# Reshaping a nanobody against a Bacillus DUF5082 protein

The surface this nanobody covers is largely helical, with small and hydrophobic side chains set among charged ones. It belongs to a DUF5082 domain-containing protein from Bacillus.

Target sequence: MDFGHKIKLARNGISHELKYVEEKMSRLEKARQDIQKEQQISAGEIDQIMKPELGIHWTGERAEDFFDECDSAHTAMYHVVHDEYEGYMHSIQVQLMTLKAEKAGLLFEQQAVMSAQELLEKGEAAVHLLEHKVEQFRKWIF

Starting nanobody: EVQLVESGGGVVQPGGSLRLSCVASRIPFRVYVMAWYRQTPGNQRDWLATIFSFGLSFYADSVKGRFTVSRDNAKNTVYLQMNSLRPEDTALYYCRDEFLEYWGQGTLVTVSS

Numbering runs sequentially along each chain, without an antibody scheme. All structures and binding outcomes here are computed, and none has been tested experimentally. A script picks the substitutions, applying each step to the best design so far.

## Step 1: Y32R/F52I/F54W/E101Y

In the binder's CDR1, Y32 rests against target G105 and L106. In CDR2, F52 covers target E109, A112 and V113, while F54 lies along A10, G13, I14 and E17. CDR3's E101 pairs with target R138.

Y32R/F52I/F54W/E101Y appears highly detrimental to predicted binding and is dropped. The variant cannot be placed reliably on the target. Three aromatic contacts and a salt bridge are altered at once, so no single substitution can be blamed.

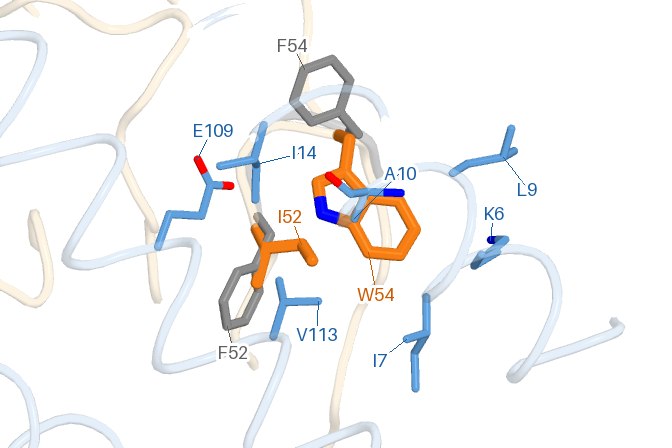
F54W and F52I overlaid on the earlier pose near target A10, I14, E109 and V113, with old side chains gray, new ones orange and target residues blue. Each close-up shows one of several predicted models, with close polar atoms joined by dashes; only those that persist from model to model count as bonds in the text.

## Step 2: F99I

The binder's F99, in CDR3, lays its ring against target A104, G105 and F108.

With F99I, predicted binding weakens sharply, so phenylalanine stays. No trustworthy binding geometry emerges. In this setting, a flat ring may fit over the small alanine and glycine in a way that branched isoleucine cannot.

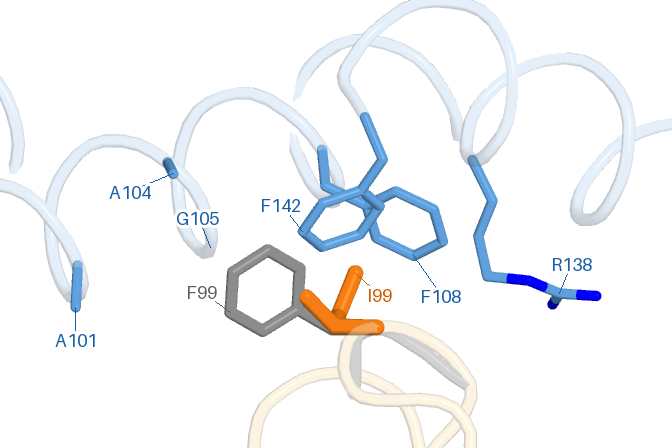
F99I overlaid on the earlier pose beside target A104, G105 and F108.

## Step 3: S53G

S53 in CDR2 hydrogen-bonds to target E109 through both its backbone and its side chain.

Against the best design so far, S53G likely ties on predicted binding and is not adopted. Glycine keeps the backbone bond, which suggests the serine hydroxyl adds little.

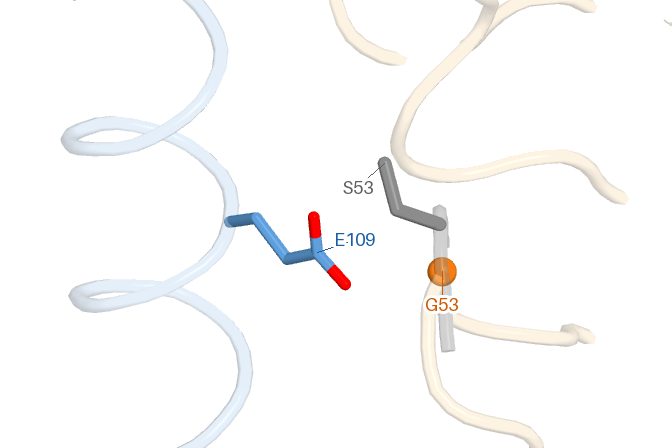
S53G beside target E109.

## Step 4: Y32F

The binder's Y32 sits against target G105 and L106, and this substitution removes only its hydroxyl.

In the Y32F variant, modelled recognition of the target improves, making it the best design so far. F32 keeps both contacts and adds target E102. The binder repositions, and its R30 and F54 let go of target E17. A ring with no hydroxyl to keep solvated may settle more easily against this helix.

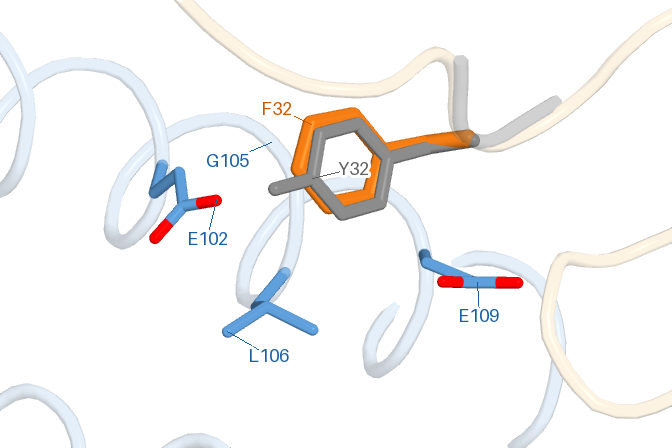
Y32F among target E102, G105, L106 and E109.

## Step 5: V33A/Y59I/F99W

The binder's V33, in CDR1, touches target F108, E109 and W140. Y59 in CDR2 has no lasting partner, and F99 covers target A104, G105 and F108.

For V33A/Y59I/F99W, predicted binding gets much worse, and the set is discarded. W99 also reaches target A101, and A33 gains a backbone hydrogen bond to E109 but loses W140. As the binder moves, its F52 leaves target V113 and its L56 leaves K6 and A10. The gains may come at the expense of CDR2's grip.

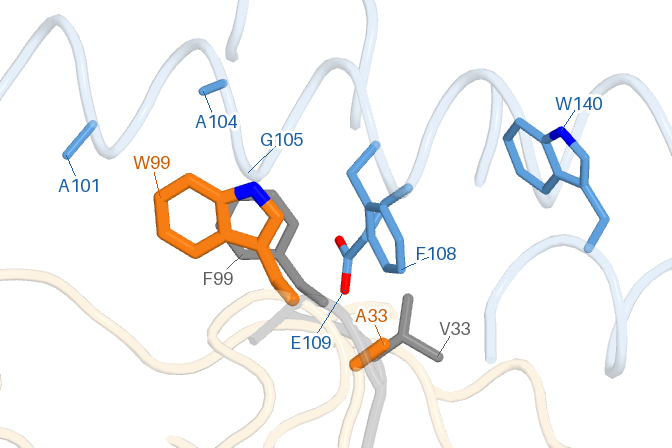
F99W and V33A near target A101, G105, F108, E109 and W140.

## Step 6: F99P

Proline replaces the binder's F99 ring, which spans target A104, G105 and F108.

As a result of F99P, much predicted affinity is lost, and the substitution is set aside. The binder reorients, with P99 touching target F108 and F137 but neither A104 nor G105. Proline is smaller and constrains the backbone, and either property could be costly with these neighbors.

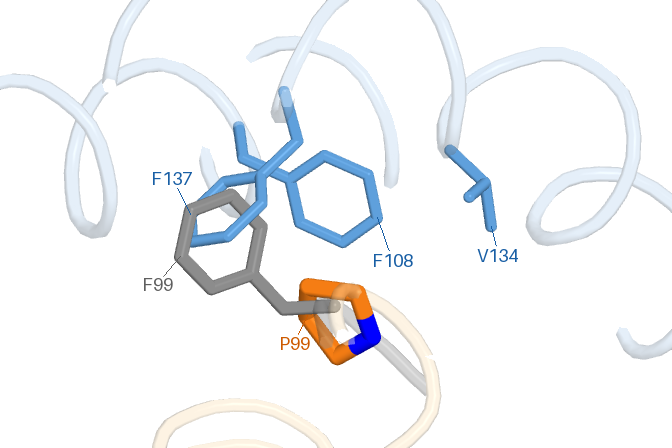
F99P near target F108, V134 and F137, with the old binder overlaid on the new pose.

## Step 7: F32Y/F58L/F99L

The binder's F32 contacts target E102, G105 and L106. F58 in CDR2 meets target F3, A116, W140 and I141, and F99 meets A104, G105 and F108.

F32Y/F58L/F99L appears detrimental to predicted binding and is not kept. In the altered pose, Y32 loses target E102, L58 touches only F3 and L119, and L99 retains only F108. The reversal of step 4 and the loss of two broad rings could all contribute.

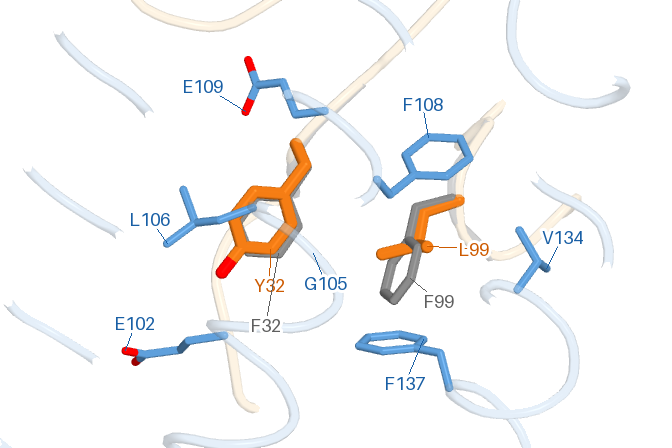
F99L and F32Y near target E102, G105, L106 and F108, with the old binder overlaid on the new pose.

## Step 8: F29Y/F99P/L100F

The binder's F29, in CDR1, leans on target A101 and E102. F99 covers target A104, G105 and F108, while neighboring L100 makes no consistent contact.

With F29Y/F99P/L100F, predicted binding weakens greatly, and all three are dropped. Y29 keeps only target A101, P99 touches G105 and F108, and F100 picks up A101 and A104. The binder's L56 pulls away from target K6, A10 and V113, so the new ring seems unable to offset losses elsewhere.

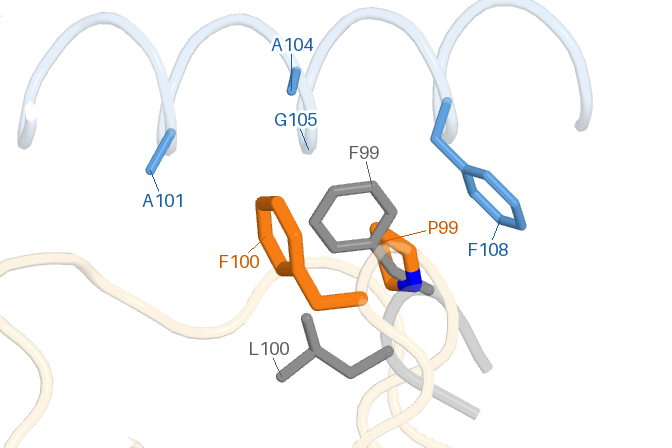
F99P and L100F beside target A101, A104, G105 and F108.

## Step 9: R30K/S53N/F99W

The binder's R30, in CDR1, only grazes target E17, E102 and L106. S53 hydrogen-bonds to target E109, and F99 lies over A104, G105 and F108.

Against the best design so far, R30K/S53N/F99W likely loses by a wide margin in predicted binding and is rejected. Its placement is too uncertain to read contacts from. Tryptophan at 99 has now appeared in two poor variants, though never alone.

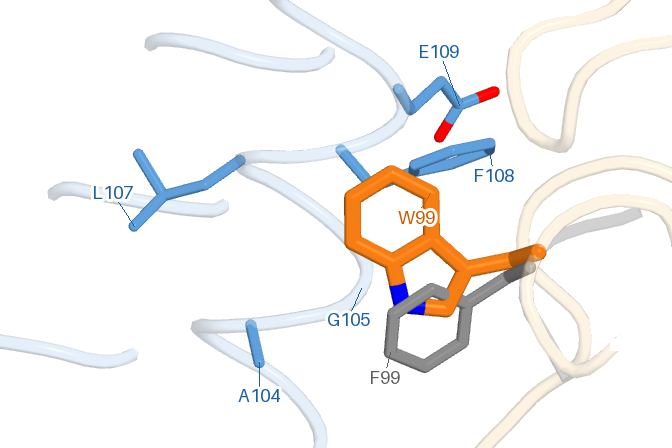
F99W overlaid on the earlier pose near target A104, G105, F108 and E109.

## Step 10: L56I

L56 in CDR2 nestles among target F3, K6, I7, A10 and V113.

In the L56I variant, modelled recognition is poorer, so leucine remains. The binder adjusts its position, and I56 loses target F3 and V113. Isoleucine branches closer to the backbone, which probably suits this hydrophobic patch less well.

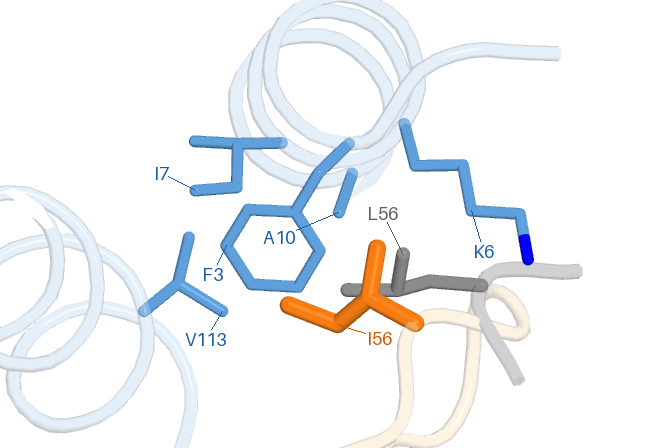
L56I among target F3, K6, I7, A10 and V113.

## Step 11: S57D

S57 in CDR2 just brushes target F3.

When it comes to S57D, predicted binding gets worse, and the substitution is left behind. D57 forms a salt bridge with target K6, and the binder's R30 regains E17, but L56 loses target V113 as the binder moves. Exposed charge pairs often yield little because both partners must shed water, though the contacts do not fully explain the decline.

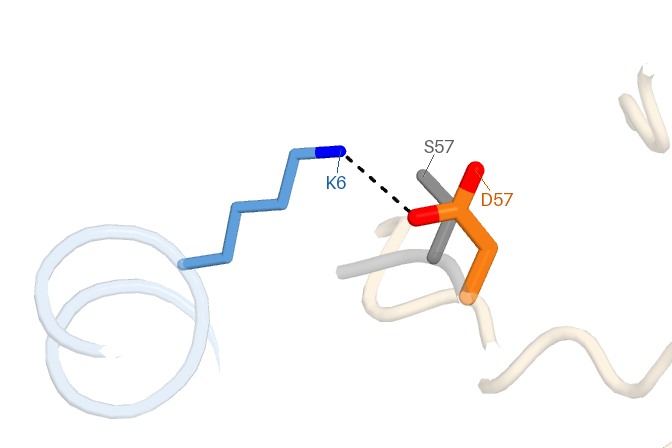
S57D beside target K6.

## Step 12: V31T/T50D/F54I/S57D

V31 in CDR1 has no regular partner. In CDR2, T50 touches target W140, F54 covers A10, G13 and I14, and S57 skims F3.

As a result of V31T/T50D/F54I/S57D, predicted affinity is gained, and all four carry forward. In the new orientation, D50 pairs with target R138, while D57 holds K6 through a salt bridge and a backbone hydrogen bond. I54 retains target A10 and I14, and T31 remains unengaged. The binder's V33 adds a backbone bond to target E109 and a contact with F142.

Matching two positive target residues plausibly helps. Since S57D alone was unfavorable, however, the gain belongs to the combination.

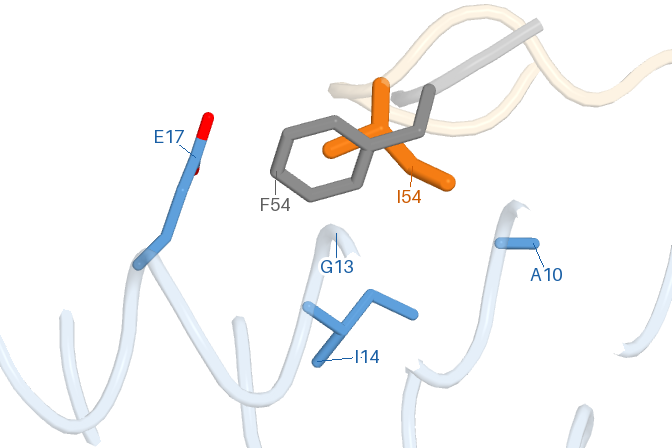
F54I beside target A10, G13, I14 and E17.

## Step 13: Y59R/F99P/E101G

The binder's Y59 grazes target V134, and F99 covers A104, G105 and F108. Its E101 no longer has a stable partner.

Y59R/F99P/E101G appears beneficial to predicted binding and becomes the best design so far. P99 sits against target F108 and F142, while R59 and G101 only skim V127 and R138, respectively. CDR1 resettles: P28 meets target A101 and E102, R30 pairs with E102, and F29 and F32 shed some contacts.

Proline fared badly in steps 6 and 8, so its effect seems to depend on context. Flexible glycine nearby may accommodate it, but no variant tests that separately.

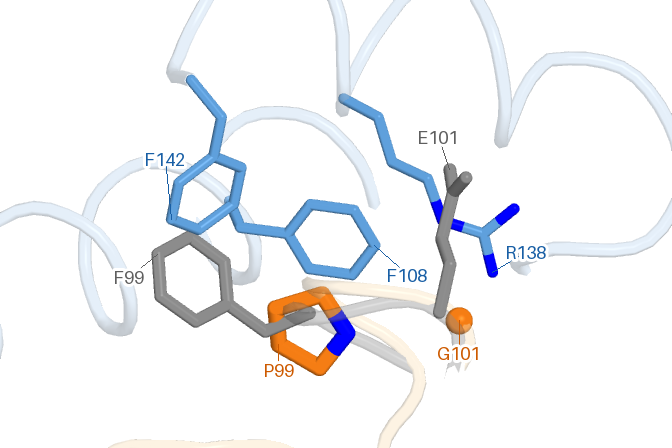
F99P and E101G near target F108, R138 and F142, with the old binder overlaid on the new pose.

## Step 14: F58I

The binder's F58 now lies among target F3, K6, I7 and L129.

With F58I, predicted binding weakens substantially, so the ring stays. I58 keeps only target F3 and L129. The binder's L56 also loses target L9, and D57 loses its backbone bond to K6. Phenylalanine probably both fills this site and steadies its CDR2 neighbors.

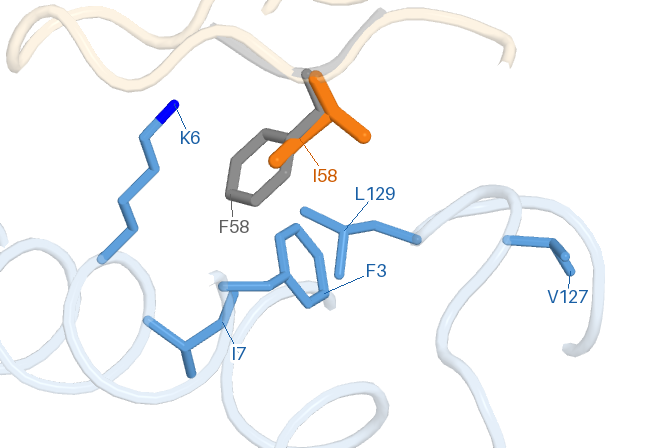
F58I among target F3, K6, I7, V127 and L129.

## Step 15: T31H/L56V/L100V/G101A

The binder's T31 now hydrogen-bonds to the backbone of target E102 and touches G105 and L106. L56 contacts target K6, L9 and A10, L100 meets F142, and G101 skims R138.

Against the best design so far, T31H/L56V/L100V/G101A likely loses on predicted binding and is discarded. H31 gives up the hydrogen bond and target G105, V56 loses L9, and V100 hardly reaches F142. A101 in the binder sits closer to target R138, but that probably cannot repay the losses.

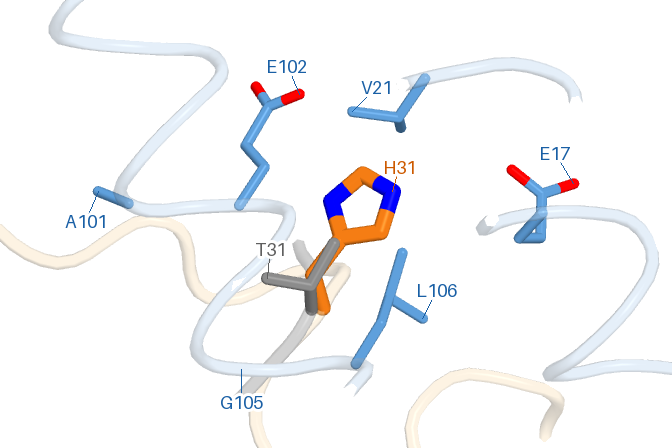
T31H near target E102, G105 and L106.

## What this target wants from a binder

The best design overall comes from step 13 and carries V31T/Y32F/T50D/F54I/S57D/Y59R/F99P/E101G. It has a confidently modelled interface and is predicted to bind far better than the starting nanobody.

Final nanobody: EVQLVESGGGVVQPGGSLRLSCVASRIPFRTFVMAWYRQTPGNQRDWLADIFSIGLDFRADSVKGRFTVSRDNAKNTVYLQMNSLRPEDTALYYCRDEPLGYWGQGTLVTVSS

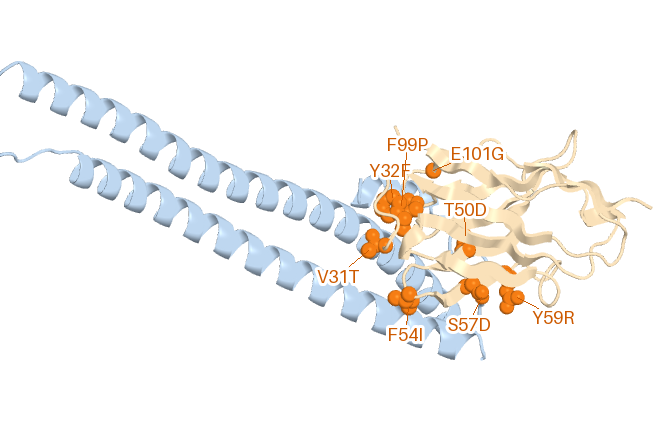
The final complex, with the target pale blue, the binder pale orange and side chains that differ from the start shown as orange spheres.

The predictions favor a hydrophobic CDR2 against the target's N-terminal helix, with leucine at binder position 56 and phenylalanine at 58. Isoleucine is unfavorable at either. At 32, they prefer phenylalanine to tyrosine opposite target G105. The binder's V33, F52, P99 and L100 extend the nonpolar surface over target F108, V113 and F142.

Polar contacts complete the modelled interface. Binder R30 pairs with target E17 and E102, D57 with K6, and E98 with R138. T31 bonds to the backbone of target E102, while position 53 appears to need mainly its own backbone to hold E109.

The predictions argue against adding a salt bridge on charge alone, or replacing F99 in isolation with isoleucine or proline. D57 and P99 are favored only in combination with other substitutions, so each is best carried over with its companions.